# Designing a minibinder against a helix-turn-helix type 11 domain-containing protein

The target is a helix-turn-helix type 11 domain-containing protein from the Microgenomates group.

Target sequence: MADKLISNTKRDKLLNKCESLMLQGVDSPTDISESLNVSFNTARSYVTIIKQRWSNYSNTEELQAKRQELIRKTEEVIKEAWTLKNHARNTLEAVGSLRTALMGIERLQKLLGIDSLPIPIEKPVEIQTFELAQEVIALPEEDKSVALSMIREEIKKRAC

Starting binder: MSSSSSSRLRKVMKKLFKLYGPAFDSLDDEDDADELFDLFEKLFSSDSVDEETLEKLNDFLFRN

A model of the two together, with the target as the first chain:
Amino acid sequence: MADKLISNTKRDKLLNKCESLMLQGVDSPTDISESLNVSFNTARSYVTIIKQRWSNYSNTEELQAKRQELIRKTEEVIKEAWTLKNHARNTLEAVGSLRTALMGIERLQKLLGIDSLPIPIEKPVEIQTFELAQEVIALPEEDKSVALSMIREEIKKRAC
Amino acid sequence: MSSSSSSRLRKVMKKLFKLYGPAFDSLDDEDDADELFDLFEKLFSSDSVDEETLEKLNDFLFRN
Repeated sequence: MADKLISNTKRDKLLNKCESLMLQGVDSPTDISESLNVSFNTARSYVTIIKQRWSNYSNTEELQAKRQELIRKTEEVIKEAWTLKNHARNTLEAVGSLRTALMGIERLQKLLGIDSLPIPIEKPVEIQTFELAQEVIALPEEDKSVALSMIREEIKKRAC
Repeated sequence: MSSSSSSRLRKVMKKLFKLYGPAFDSLDDEDDADELFDLFEKLFSSDSVDEETLEKLNDFLFRN
């Protein structure tokens, strides 16, 4: 009785430490085995359990907290990329900085397993506004004129 | 009046209204409405992405 309870408590602590390591980017079972002082097979089992736990976060406060943390990190990356764009020597450097940030975000989503969740993860708003601006500039002049008319009508509808 | 590119224009405008919906919903007075339209007009008339104009548009998005 006491041995079973102690064993479950130790296992729960190790699982929590494993999860923390994986959130920091340490997801190799070899590295986790060394950090937690457990066998390779135990570390591999823990990684599987944590990935299943993350895929089952659909309606819990834990999922909301993790989603908020990822959103904040994504917003920080976007702000940093925008700052690097402002100091870029040319447009190629600016786009390169933004592309690298998006690749990092995509890797974080994949590492955490949240890309399998039913709730979609959208691009940061600043990236979407920049991409939209590029699409707008590419429009023919007659289409730009029509678009401005549509915007004026929408503003008129809302401001009344 | 050009109808031949209406599909491309419709897609772009759909994205614009979806993305800037909070800015349109937060308009309190005519001065804000005039400023918002002037920002879009300036954005549309530029040869490249005008970072100052885009930043001001994003300020409208994040007022709330």

Every structure and outcome here comes from computer prediction, not laboratory measurement.

## Round 1

Judge the binder with L27→F + F37→L: does binding to the target drop?

Yes, predicted binding drops sharply. Binder loop residue L27 rests against the target's I155, whereas phenylalanine finds no stable partner. In helix 2, the smaller L37 keeps target R152 and I155 but loses L148. Either loss of hydrophobic packing could be responsible. The starting binder remains the parent sequence.

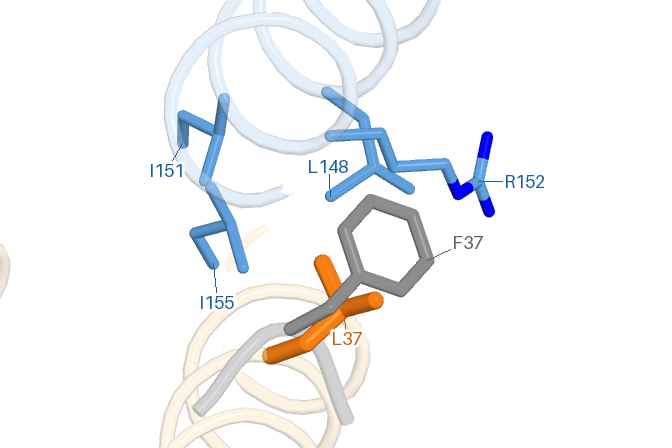
F37→L beside target L148, I151, R152 and I155, with the old side chain gray, the new one orange and the target's residues blue. Throughout, dashed lines are the polar contacts of just the one model drawn; the discussion ignores those that don't recur across predictions.

## Round 2

Is V12→L + M13→V, in helix 1, an upgrade?

No, the prediction is more of a sidegrade. V12 touches only the target's L139, while the longer leucine also reaches L132, E135 and V136. Shortening M13 keeps target A147 and M150 but gives up I151. Gain and loss may cancel, and neither mutation is kept.

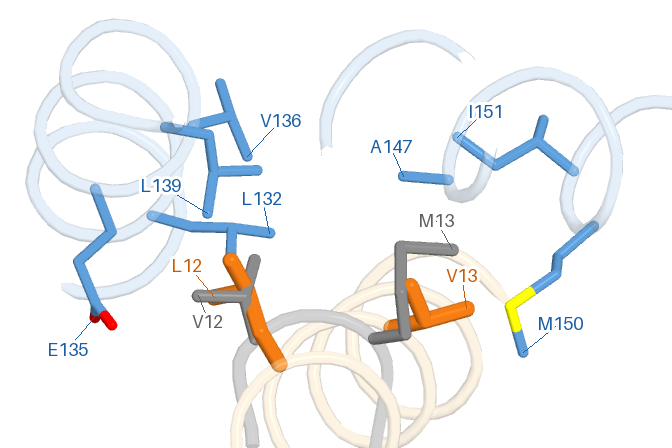
V12→L + M13→V among target L132, E135, V136, L139, A147, M150 and I151.

## Round 3

What is the binding outcome of L27→I + L61→I?

A predicted improvement. Loop position 27 shifts from the target's I155 to A159. In helix 3, L61 only grazes target V125 and T129, whereas isoleucine settles against V125. Branching closer to the backbone may fit these hydrophobic spots better, though neither mutation is tested alone. This becomes the parent sequence.

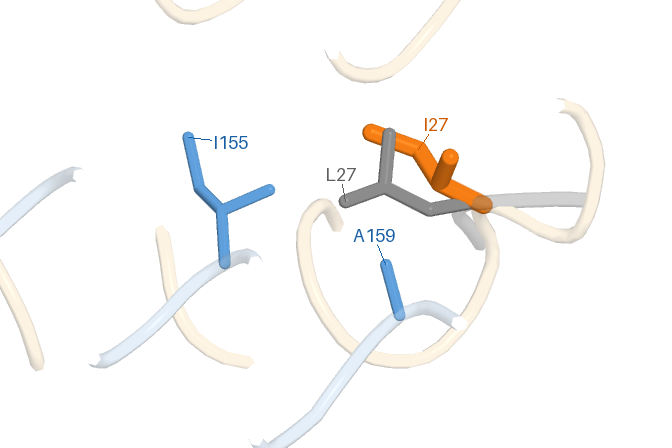
L27→I near target I155 and A159.

## Round 4

Briefly, what is the expected effect of L16→M + L19→F on binding?

It is expected to diminish binding greatly. In helix 1, L16 bridges the target's L132 and I151, but methionine holds only L132. L19 lies against target Q128, T129 and L132, and phenylalanine retains just Q128. This patch seems to suit compact, branched side chains. Both mutations are discarded.

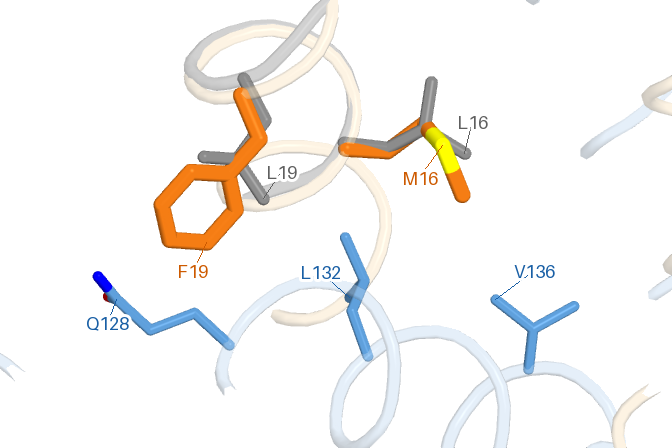
L16→M + L19→F near target Q128, L132 and V136, with the old binder laid onto the new pose.

## Round 5

Weaker or stronger: the binder with L9→V + L54→I?

Weaker, by prediction. In helix 1, L9 touches the target's D143, V146 and A147, while valine reaches only D143. In helix 3, position 54 leaves target T129 and F130 for A133, and nearby binder N58 loses its hydrogen bond to T129. Disturbed packing along helix 3 is one plausible cause. The parent sequence stands.

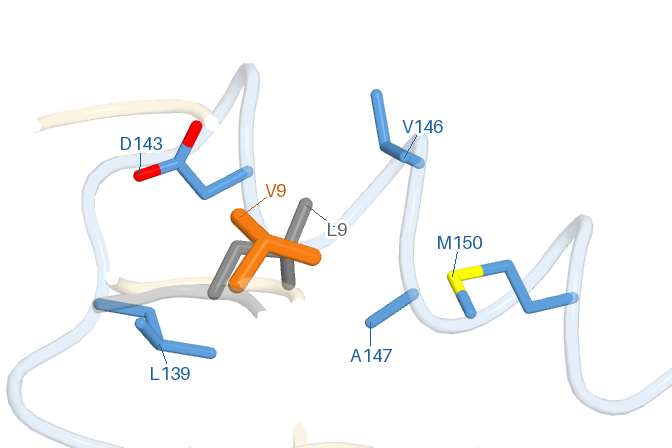
L9→V facing target L139, D143, V146, A147 and M150.

## Round 6

Following R8→K + F37→Y, how does the binder compare with the parent sequence?

It is predicted to bind comparably. In helix 1, lysine preserves arginine's positive charge and its contact with the target's L139. Tyrosine, like F37, presents an aromatic ring to target L148 and R152. Both substitutions appear tolerated, but neither is adopted.

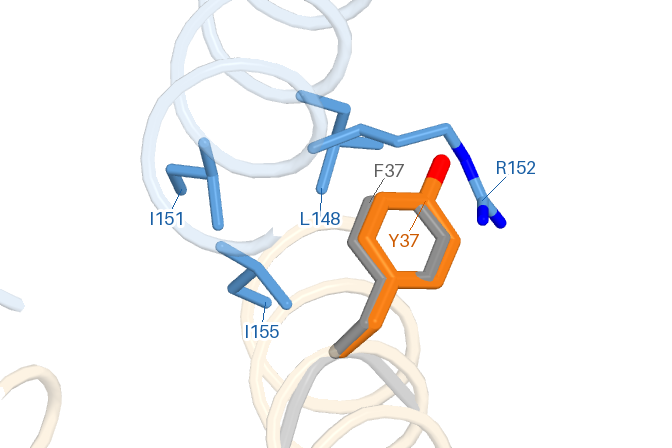
F37→Y beside target L148, I151, R152 and I155.

## Round 7

Judge the S5→L + R8→K variant: does binding drop?

No, predicted binding holds steady. Neither serine nor leucine at position 5, in the binder's opening loop, makes a lasting target contact here. K8 again stands in for R8 against the target's L139. The interface is essentially unchanged, and the parent sequence stays.

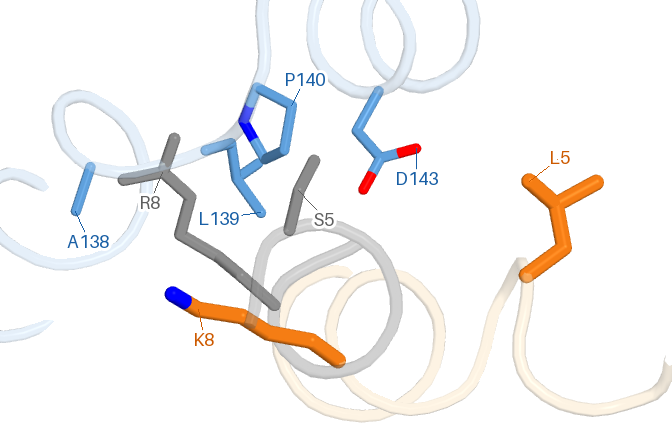
S5→L + R8→K near target A138, L139, P140 and D143.

## Round 8

Is F37→Y + D47→S an upgrade?

No, it is modelled as a sidegrade. Y37 keeps the target's L148 and R152 and adds I155. Loop position 47 only brushes target I137 with either side chain, so its negative charge seems dispensable. Neither mutation carries forward.

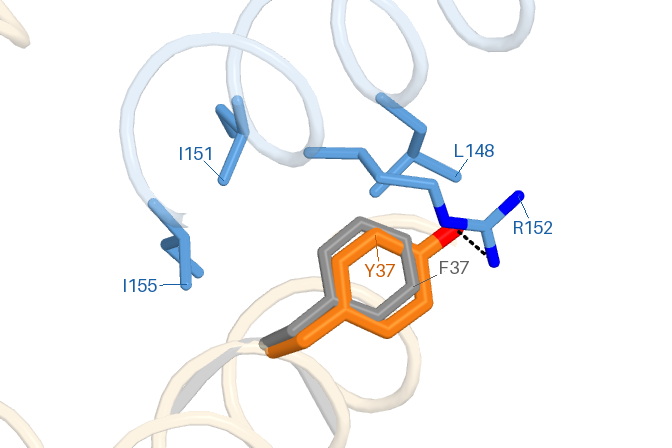
F37→Y with target L148, I151, R152 and I155, the old binder laid onto the new pose.

## Round 9

What is the binding outcome of N58→D + F62→E, in helix 3?

A predicted reduction. D58 retains asparagine's hydrogen bond to the target's T129 but packs less closely. F62 covers target V125 and E126, whereas glutamate abandons that packing and brings a negative charge near E126. Repulsion and lost hydrophobic cover probably both contribute. The pair is dropped.

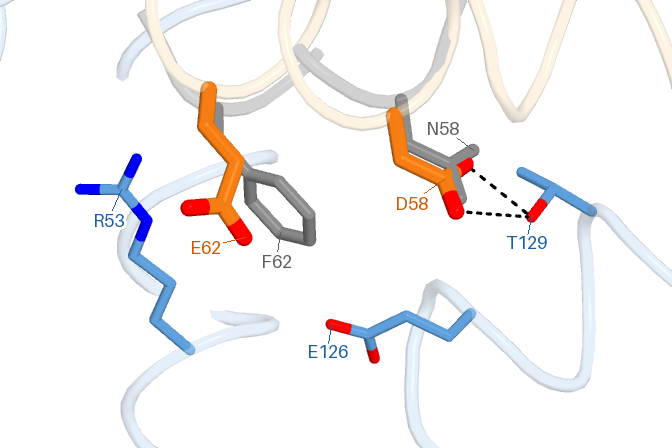
N58→D + F62→E with target R53, E126 and T129, the old binder laid onto the new pose.

## Round 10

In short, what effect is expected from L19→I + D38→S?

No meaningful effect on binding is expected. I19 lets go of the target's T129 but keeps Q128 and L132. Phenylalanine lost L132 in round 4, which hints that this contact matters more. Position 38, in helix 2, has no regular target partner before or after. The parent sequence is retained.

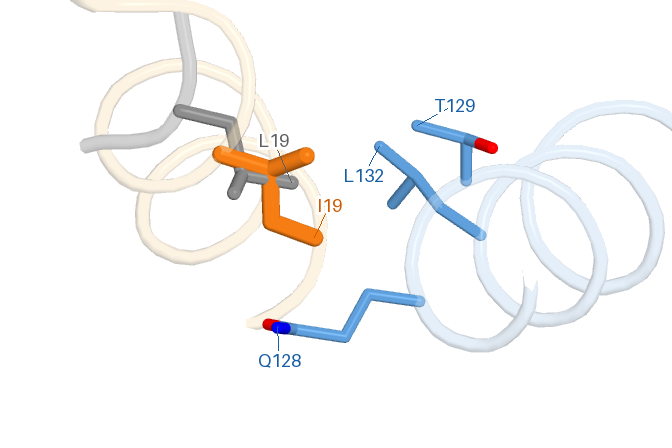
L19→I against target Q128, T129 and L132.

## Round 11

Weaker or stronger: the binder with S5→L + E51→F?

Stronger, according to the prediction. E51, in helix 3, has no stable target contact, but phenylalanine nestles among the target's T91, L92, V95 and F130, a largely nonpolar patch well suited to a ring. Position 5, previously unengaged, now meets target M150. Since S5→L brought no gain in round 7, F51 is the likelier driver. Both mutations enter the parent sequence.

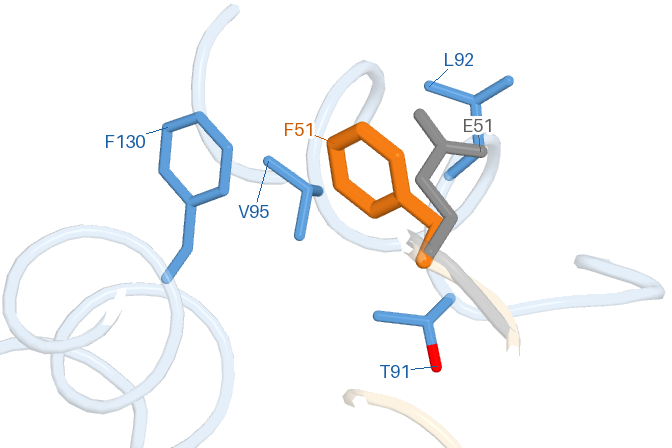
E51→F among target T91, L92, V95 and F130, with the old binder laid onto the new pose.

## Round 12

Following M13→F + D25→N, both in helix 1, how does the binder compare with the parent sequence?

It is predicted to bind far worse. F13 keeps methionine's target partners, A147, M150 and I151, but neighboring binder F17 loses M150 and I151, perhaps through crowding. Neutral N25 cannot maintain aspartate's salt bridge to the target's R158. The two effects cannot be separated, and both mutations are rejected.

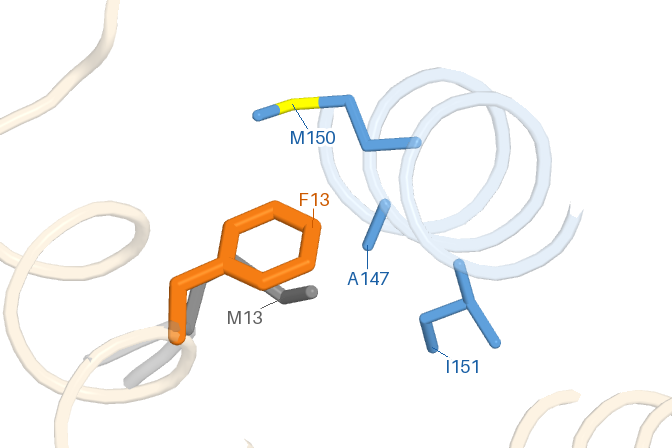
M13→F against target A147, M150 and I151.

## Round 13

Judge the S2→F + L9→G variant: does binding drop?

No, computed binding holds steady. Glycine gives up L9's packing against the target's D143 and V146. Meanwhile, F2 reaches target M150 from the opening loop, where serine had no partner, and binder M1 and L5 gain contacts. These may compensate, or L9 may matter little, which would point to L54→I in round 5. The parent sequence is unchanged.

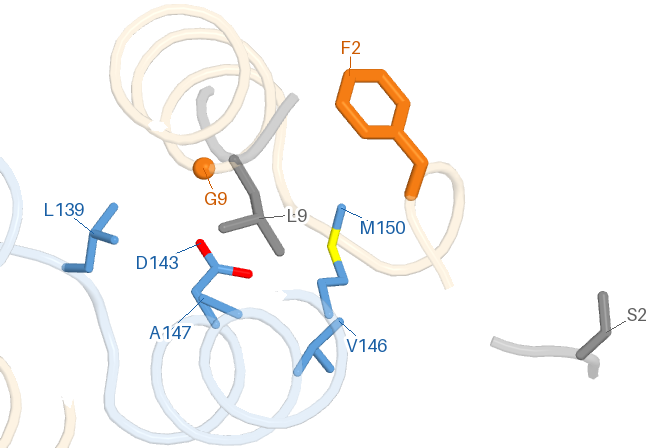
S2→F + L9→G near target L139, D143, V146, A147 and M150.

## Round 14

Is L16→R + F17→L, in helix 1, an upgrade?

No, it is a large predicted downgrade. R16 keeps the target's I151 and forms a salt bridge with E154, but leaves L132. F17 spans target M150, I151 and E154, while leucine merely skims E154. The new ion pair apparently cannot repay lost packing and a charge in a hydrophobic site. Neither mutation is kept.

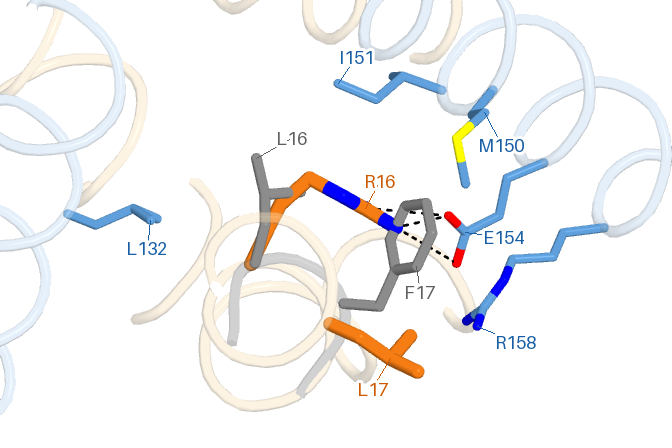
L16→R + F17→L with target L132, M150, I151, E154 and R158.

## Round 15

What is the binding outcome of D47→E + L54→A?

A large predicted reduction. Loop position 47 loses only a glancing contact with the target's I137. L54 touches target T91, T129 and F130, but alanine reaches just F130, and binder F51 slips off L92 and V95. Since position 47 tolerated serine, losing the leucine is the likelier cause. The parent sequence stands.

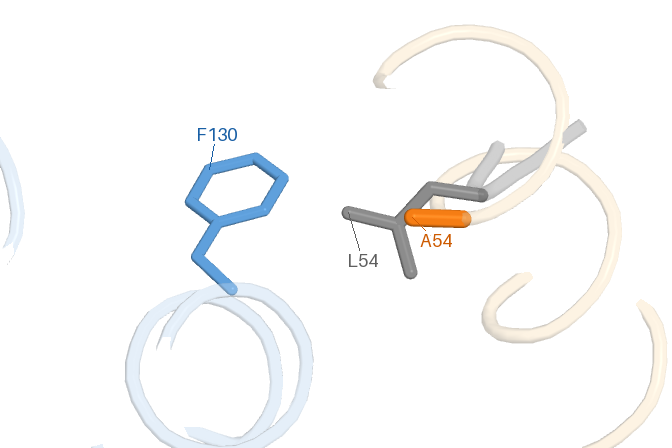
L54→A beside target F130, with the old binder laid onto the new pose.

## Round 16

What effect should F17→L + S46→E have on binding?

It is expected to have essentially none. L17 retains the target's E154 while releasing M150 and I151. Loop position 46 stays at the fringe of target I137 and K144. Tolerance of F17→L here suggests that L16→R drove the loss in round 14. Neither mutation is adopted.

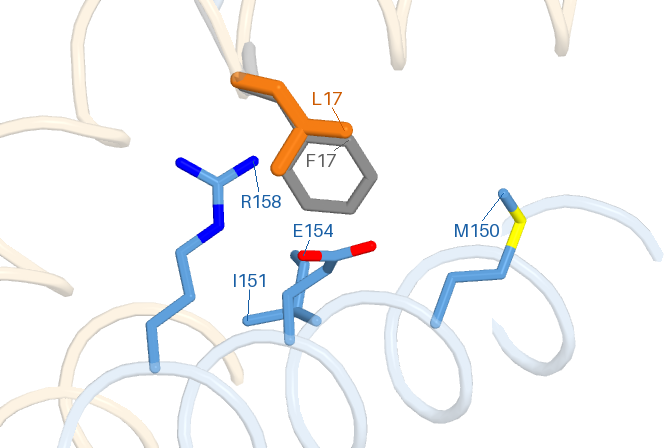
F17→L near target M150, I151, E154 and R158.

## The best design and what the target wants

The best design comes from round 11 and carries S5→L + L27→I + E51→F + L61→I. Its modelled interface is confident, and it is predicted to bind better than the starting binder.

Final binder: MSSSLSSRLRKVMKKLFKLYGPAFDSIDDEDDADELFDLFEKLFSSDSVDFETLEKLNDFIFRN

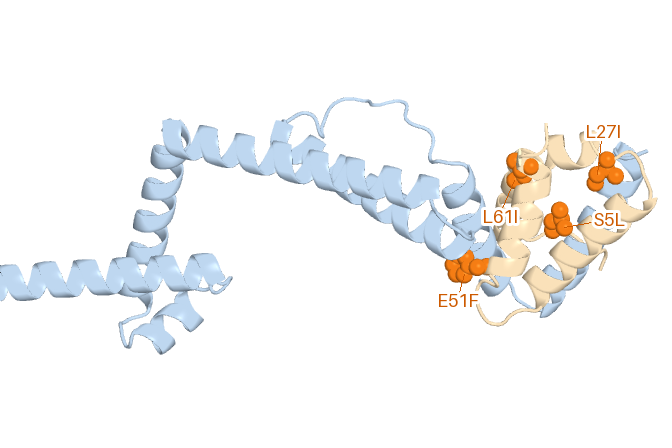
The whole final complex, with the target pale blue, the binder pale orange and the side chains that differ from the start as orange spheres.

The predictions favor broad hydrophobic packing against the target's C-terminal helices, although paired mutations make each position's share an inference. Binder L16 bridges target L132 and I151, with leucine or isoleucine at 19 also covering L132. Position 37 suits an aromatic ring against target L148, and I27 meets A159. Binder F24, F40, F44 and V49 also line the interface but are never varied.

In helix 3, the predictions favor F51 on the target's T91, L92, V95 and F130, supported by L54, with I61 and F62 covering target V125. They also favor keeping binder D25 paired with target R158 and N58 hydrogen-bonded to T129.

Binder positions 8, 17, 38, 46 and 47 accept the substitutions tried. The changes to avoid are those accompanying predicted losses: arginine or methionine at 16, phenylalanine at 13, 19 or 27, leucine at 37, alanine or isoleucine at 54, a neutral amide at 25, and added negative charge near the target's E126.